Mutating a minibinder against a protein tyrosine phosphatase

A phenylalanine on a surface loop is the most distinctive residue of this site on the target, a protein tyrosine phosphatase. The site also includes two prolines, two arginines and a tryptophan. The structures and binding changes described here are computational predictions, not experimental observations.

Target sequence: MYSVMFVCHGNICRSPMAEFIFRDAVKKAGRTGEFFVASSAVSDEEIFGGVGNPVYPPARAVLKAHGISCEGKRAALLRFSDAEKYDLFACMDESNLRSAKRILGAAGAEKCKKLLSFAGGGDVSDPWYTRDFERAYEDICRGIEGLLKTL

Starting binder: VTAEEFLEPNPSPEEKEFQLAFFRLVLALTAGEPDASSVERLRAAFDDDDVIYYAGAVYKHVMRHRERGDERYERLLALAMLVYAWARSQ

The two are predicted to dock like this:
């Protein structure tokens, strides 16, 4: 079984979108049993009093419009101990990549890549600022398609 | 403190209308000391994920603007903490 952790800043937009898009894609391909998938944040800013925020409402809406549920997802913090538990840390942008490498240590840093490195390079832009959640969805789909071709 | 102060940047008209409805209820519920029934009032009006998410927005706003001993912000904080206590119990 291959384990993938998607990583972004707050774990309420891009990385939970990636988690549930990946889960949906492997289900549709009949490959669910081959993978374990999760997502987490490099910052604790969306975790309050031990409670992680759910997926950001506009991101949830875009997933729903594409027939994808994110039921039960709460923001979770990336931990040093995750380095030994996952095969790949797929980061949304350069800032996420740098932070994930710092958190995970040397062994975990070897497992960090940008998601779009599987689809010709670049970053998944933060829809918190662009307000373009559909573009983020499309970019994430491209990265996941490229990633799955390697697995 | 007004509902407009909690708005996220550049909301769509629908997002703005929703957020104002949420934050106006928050302000009404914190006109006095909030309690568990205040959380139930939010849950009756909004989906649980929205209650949790926008309580986080209240919390962030309070922490950014809070002055020690300001009862207005202390009641807002108390409501956010009540939401999190309920969320943890689920």
């Amino acid at each position: 079984m291959y384990s993938v952790m998607f990583v972004c800043h707050g774990n309420i937009c891009r990385s939970p979108m990636a988690e549930f898009i990946f889960r949906d894609a492997v289900k549709k391909a009949g490959r669910t049993g081959e993978f374990f998938v999760a997502s987490s944040a490099v910052s604790d800013e969306e975790i309050f009093g031990g409670v992680g925020n759910p997926v950001y409402p506009p991101a949830r809406a875009v997933l729903k419009a594409h027939g994808i549920s994110c039921e039960g997802k709460r923001a979770a913090l990336l931990r040093f101990s995750d380095a030994e538990k996952y095969d790949l840390f797929a980061c949304m942008d350069e800032s996420n990549l740098r932070s994930a490498k710092r958190i995970l240590g040397a062994a975990g840093a070897e497992k960090c890549k940008k998601l779009l490195s599987f689809a010709g390079g670049g970053d998944v832009s933060d829809p918190w600022y662009t307000r373009d959640f559909e573009r983020a969805y499309e970019d994430i789909c491209r990265g996941i398609e490229g990633l799955l071709k390697t697995l | 403190v007004t509902a407009e102060e909690f708005l996220e940047p550049n909301p769509s008209p629908e997002e703005k209308e929703f957020q104002l409805a949420f934050f106006r209820l928050v302000l009404a519920l914190t006109a006095g000391e909030p309690d568990a029934s205040s959380v139930e009032r939010l849950r009756a009006a909004f989906d649980d994920d929205d209650v949790i998410y926008y309580a986080g927005a209240v919390y962030k706003h309070v922490m950014r603007h809070r002055e020690r001993g300001d009862e207005r912000y202390e009641r807002l904080l108390a409501l956010a903490m009540l939401v999190y206590a309920w969320a943890r119990s689920q």

The binder meets the target mainly through its third helix. Its Asp49 and Asp50 form salt bridges with target Arg74 and Arg60, its Tyr53 lies against target Asn53, Pro54, Tyr56 and Pro57, and its Tyr59 and Lys60 touch target Phe48. The fourth helix reaches target Phe48, Gly49 and Val51. Each candidate is made from the current lead and compared with it.

The first candidate, Y54F, removes the hydroxyl from a third-helix tyrosine resting on target Pro57. Predicted binding is essentially unchanged, and the starting design remains the current lead. Phenylalanine touches the same proline, so the ring probably supplies this contact.

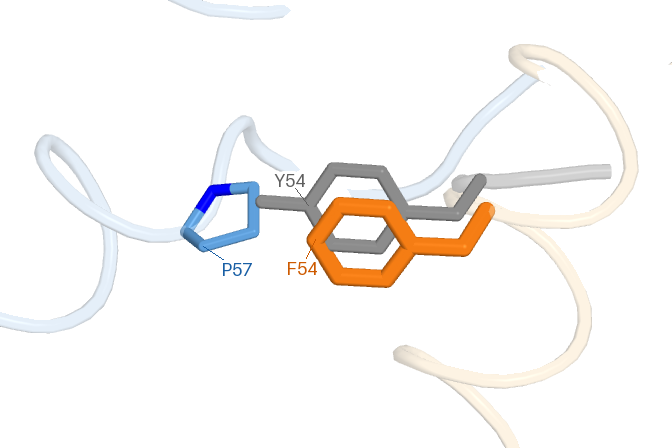
Y54F beside target Pro57, with the old side chain gray, the new one orange and the target blue. Throughout, dashed lines are the polar contacts of just the one model drawn; the text counts only contacts that most of the models share.

E15D/D50L/Y53I alters the partners of target Arg131 and Arg60, along with the tyrosine spanning both target prolines. It is a poorer predicted binder and cannot be placed reliably on the target. Losing a charge and a broad ring could both contribute, but their effects are not separable.

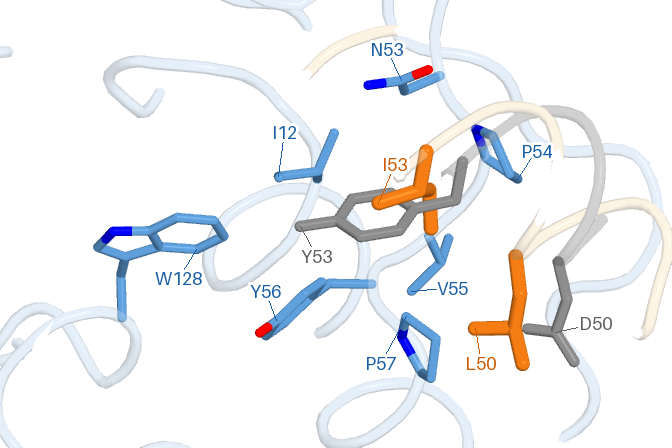
Y53I and D50L, with target residues including Asn53, Pro54, Tyr56 and Pro57.

F6L/K16R changes a loop residue and a first-helix residue, neither in sustained contact with the target. The pair is predicted to improve binding and becomes the current lead. Neither new side chain engages the target, and binder Glu8 loses its hydrogen bond and packing with target Tyr56, so the contacts do not explain the gain.

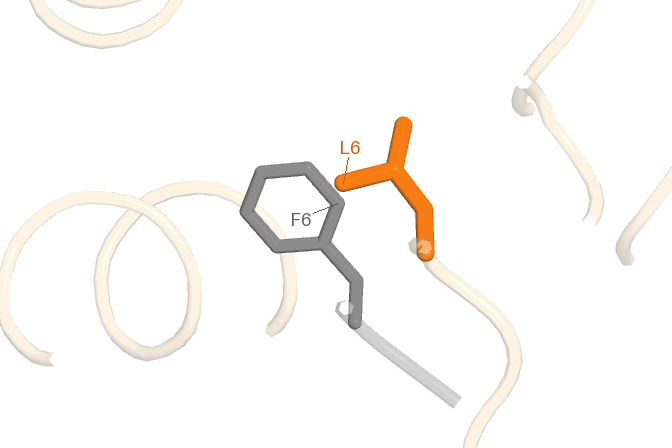
F6L, with no target residue near enough to draw.

In E15P/I52F/Y84F, the original glutamate grazes target Pro58 and Arg131, the isoleucine sits on target Pro54, and the fourth-helix tyrosine meets target Phe48 and Val51. This candidate comes out behind in the prediction. The binder shifts, and its Phe52 lies against target Phe48, Val51, Gly52 and Asn53, while its Phe84 keeps only target Phe48. Binder Pro11 and Pro13 gain contacts, but its Asp50 loses the salt bridge and its Tyr53 leaves target Pro54 and Tyr56. The larger residue at 52 may be displacing the helix.

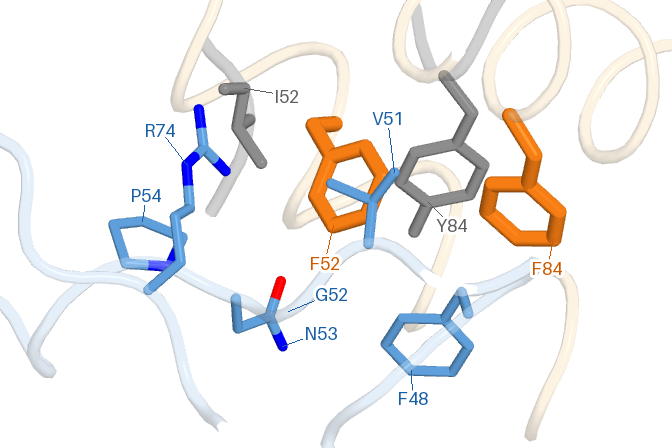
I52F and Y84F, with target residues including Phe48, Val51 and Pro54.

G56S adds a side chain to a third-helix glycine that has no lasting target contact. Predicted binding is improved, and the mutation is carried forward. The serine touches target Phe48 and hydrogen-bonds to target Asn53. It probably fills a small gap while satisfying a polar group, and replacing glycine may also steady the helix.

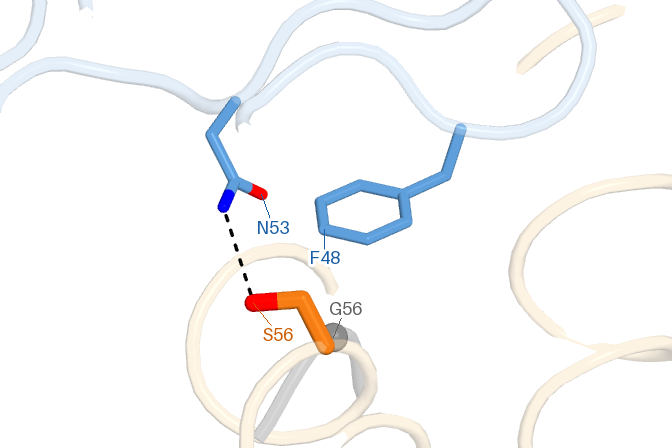
G56S with target Phe48 and Asn53.

Y59M/K60L/Y84M replaces three binder residues around target Phe48, including the lysine paired with target Glu46. The combination is predicted to impair binding. Leucine keeps the ring contact without the salt bridge, both methionines only brush the target, and binder Ala87 loses its contact with target Val51. Hydrophobicity alone seems an inadequate substitute for flat rings and a complementary charge.

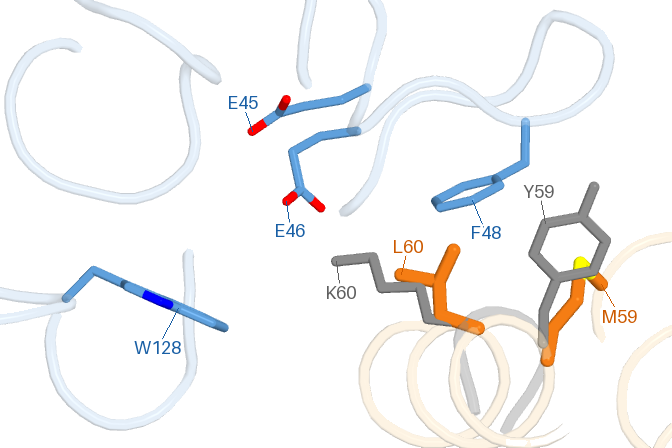
K60L and Y59M with target Glu45, Glu46, Phe48 and Trp128.

A87V enlarges the fourth-helix alanine that touches target Val51. Predicted binding is about the same, so the current lead keeps alanine. Valine meets the same partner, suggesting that the extra methyl groups fit but add little.

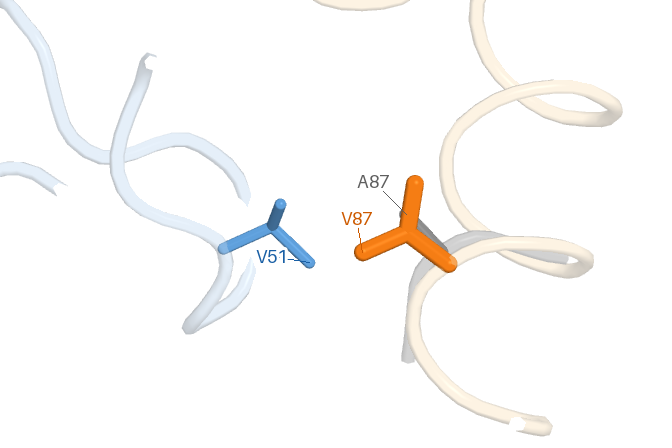
A87V beside target Val51.

Y53F takes the hydroxyl off the binder tyrosine lying across target Asn53, Pro54, Tyr56 and Pro57. The candidate is expected to be a weaker binder. The ring retains all those neighbours, and binder Glu15 gains packing against target Pro58. The hydroxyl therefore seems to matter, though the contacts do not show why.

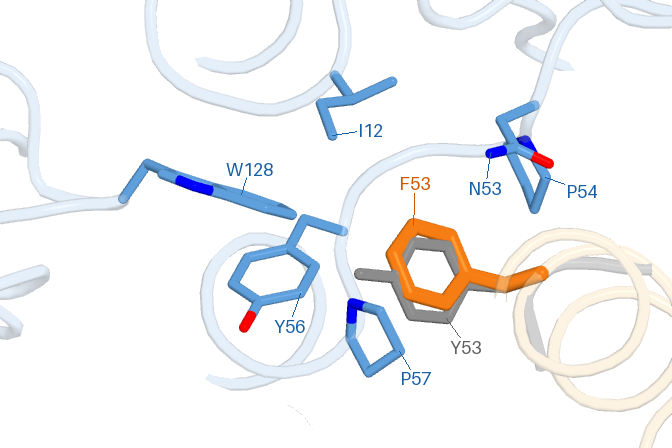
Y53F with target Ile12, Asn53, Pro54, Tyr56, Pro57 and Trp128.

S56Y puts an aromatic ring in place of the serine that contacts target Phe48 and Asn53. Predicted binding is greatly reduced. The tyrosine touches both and hydrogen-bonds to the backbone of target Glu45, but the bond to target Asn53 disappears and binder Lys60 comes off target Phe48. A space that suits serine is probably crowded by tyrosine.

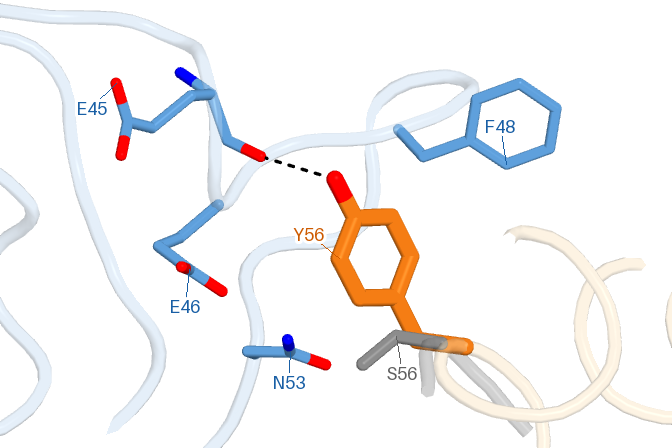
S56Y with target Glu45, Glu46, Phe48 and Asn53.

Y53Q/A87K puts polar side chains where tyrosine covers the target prolines and alanine meets target Val51. It comes out far behind in the prediction, with no dependable bound arrangement. Both changes plausibly spoil nonpolar packing, though neither is tested alone.

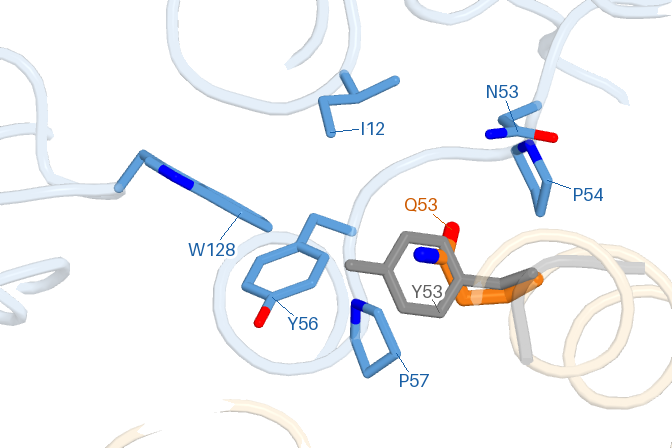
Y53Q, with target residues including Asn53, Pro54, Tyr56 and Pro57.

P9Q/A57V/Y59H changes a loop proline that grazes target Arg131, a third-helix alanine without a regular target partner, and a tyrosine on target Phe48. This is a better predicted binder and becomes the current lead. Binder Gln9 rests on target Trp128, the histidine maintains the contact with target Phe48, and the valine stays out of the interface. The loop contact, a better-fitting ring or packing within the binder could each be responsible.

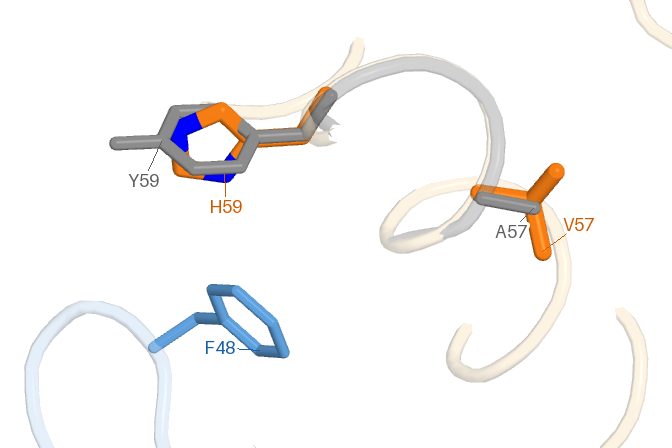
Y59H and A57V with target Phe48.

Q9Y/D49Q/K60F replaces the glutamine on target Trp128, the aspartate that sits on target Pro54 and now bridges target Arg60 and Arg74, and the lysine on target Glu46 and Phe48. It is predicted to impair binding severely. The tyrosine only skims target Trp128 and Arg131. Binder Gln49 keeps the proline contact and hydrogen-bonds to target Arg60, and binder Phe60 touches target Phe48, but both positions lose their salt bridges, which is the likeliest cost.

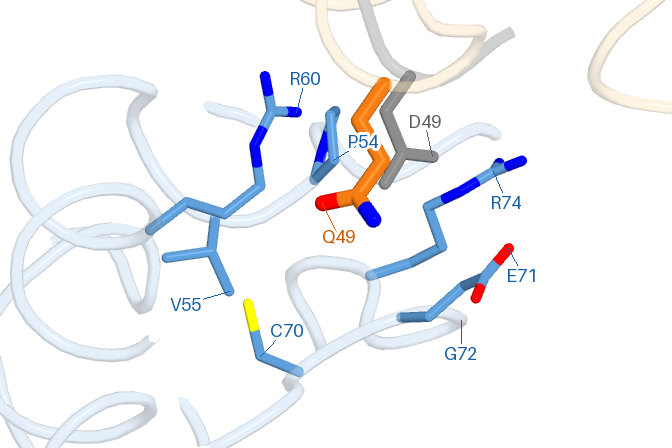
D49Q, with target residues including Pro54, Arg60 and Arg74.

Y53E/R88V changes the tyrosine over the target prolines and a fourth-helix arginine that touches target Val51 and hydrogen-bonds to the backbone of target Gly49. The candidate is expected to be a much weaker binder, and its position on the target is uncertain. A carboxylate is probably costly to bury against prolines, and valine's side chain cannot donate a hydrogen bond.

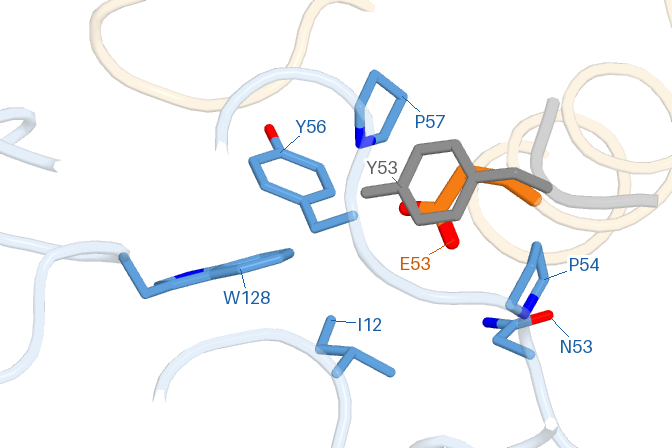
Y53E, with target residues including Asn53, Pro54, Tyr56 and Pro57.

Y53L/Y54V makes aliphatic residues of the adjacent binder tyrosines that share target Pro57. Predicted binding is sharply reduced. Leucine reaches only target Pro54 and Pro57, valine makes no consistent contact, and binder Arg88 slips off target Val51. The smaller side chains apparently cannot cover the surface as the rings do.

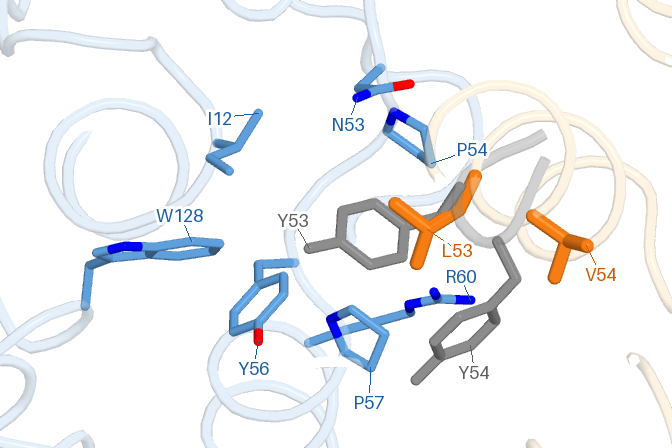
Y53L and Y54V, with target residues including Pro54, Tyr56 and Pro57.

E8G/D50E/I52V alters a loop glutamate now lying on target Trp128, an aspartate paired with target Arg60, and the isoleucine on target Pro54. It is a far poorer predicted binder. Valine keeps its contact, but glycine has none and binder Glu50 only grazes target Pro57 and Arg60. New contacts from binder Glu15 and a salt bridge from binder Asp47 to target Arg60 do not compensate. The acid's reach may matter as well as its charge, although the other mutations could share the cost.

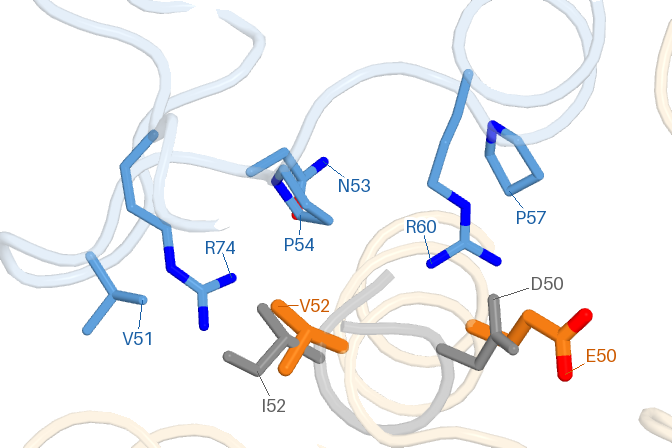
I52V and D50E, with target residues including Pro54, Pro57 and Arg60.

D49R/H59D changes the aspartate between target Arg60 and Arg74 and the histidine on target Phe48. It comes out far behind in the prediction, and no trustworthy complex emerges. The target arginines would probably repel another arginine, while aspartate offers little to an aromatic ring.

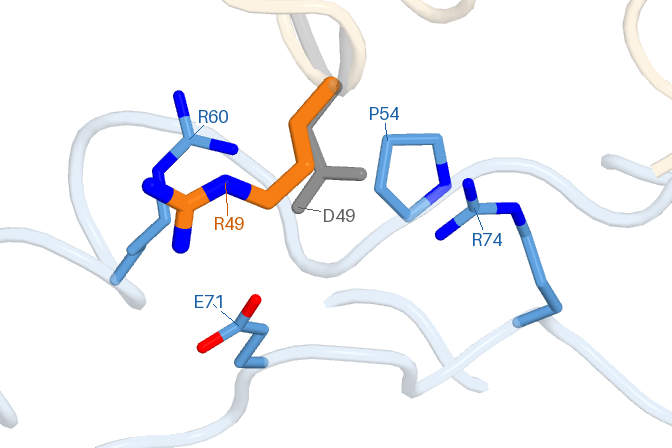
D49R laid onto the earlier design's pose, with target Pro54, Arg60, Glu71 and Arg74.

The best design overall carries F6L/P9Q/K16R/G56S/A57V/Y59H. It is a far better predicted binder than the start, and its interface is modelled with confidence.

Final binder: VTAEELLEQNPSPEEREFQLAFFRLVLALTAGEPDASSVERLRAAFDDDDVIYYASVVHKHVMRHRERGDERYERLLALAMLVYAWARSQ

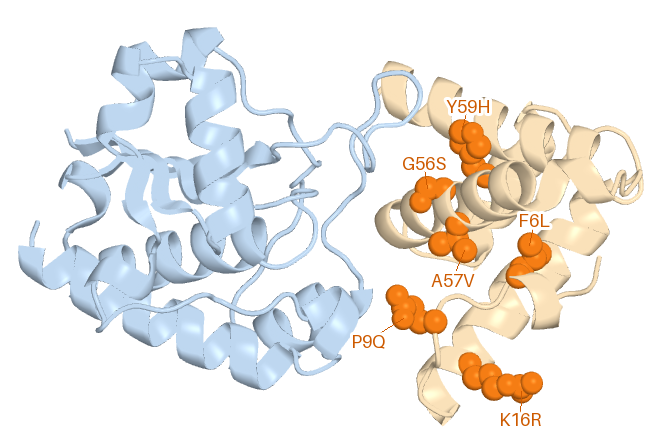
The final complex, with the target pale blue, the binder pale orange and side chains that differ from the start as orange spheres.

For this target, the predictions favor an interface carried by the binder's third helix. The clearest preferences, from single mutations, are tyrosine at binder position 53, across the target prolines, and a small hydrogen-bonding serine at 56, beside target Phe48 and Asn53. Either tyrosine or phenylalanine serves at binder position 54, and either alanine or valine at 87.

Less directly, the combined mutations point to aspartates at binder positions 49 and 50 for the target arginines, isoleucine at 52 for target Pro54, lysine at 60 for target Glu46, and rings at 59 and 84 around target Phe48. Binder Arg88 on the target's Gly49 backbone, and binder Glu8 and Gln9 on target Trp128, complete the interface. The predictions argue against a bulky ring at binder position 56, replacing binder Tyr53 even with phenylalanine, and removing or reversing the charges that form the third helix's salt bridges.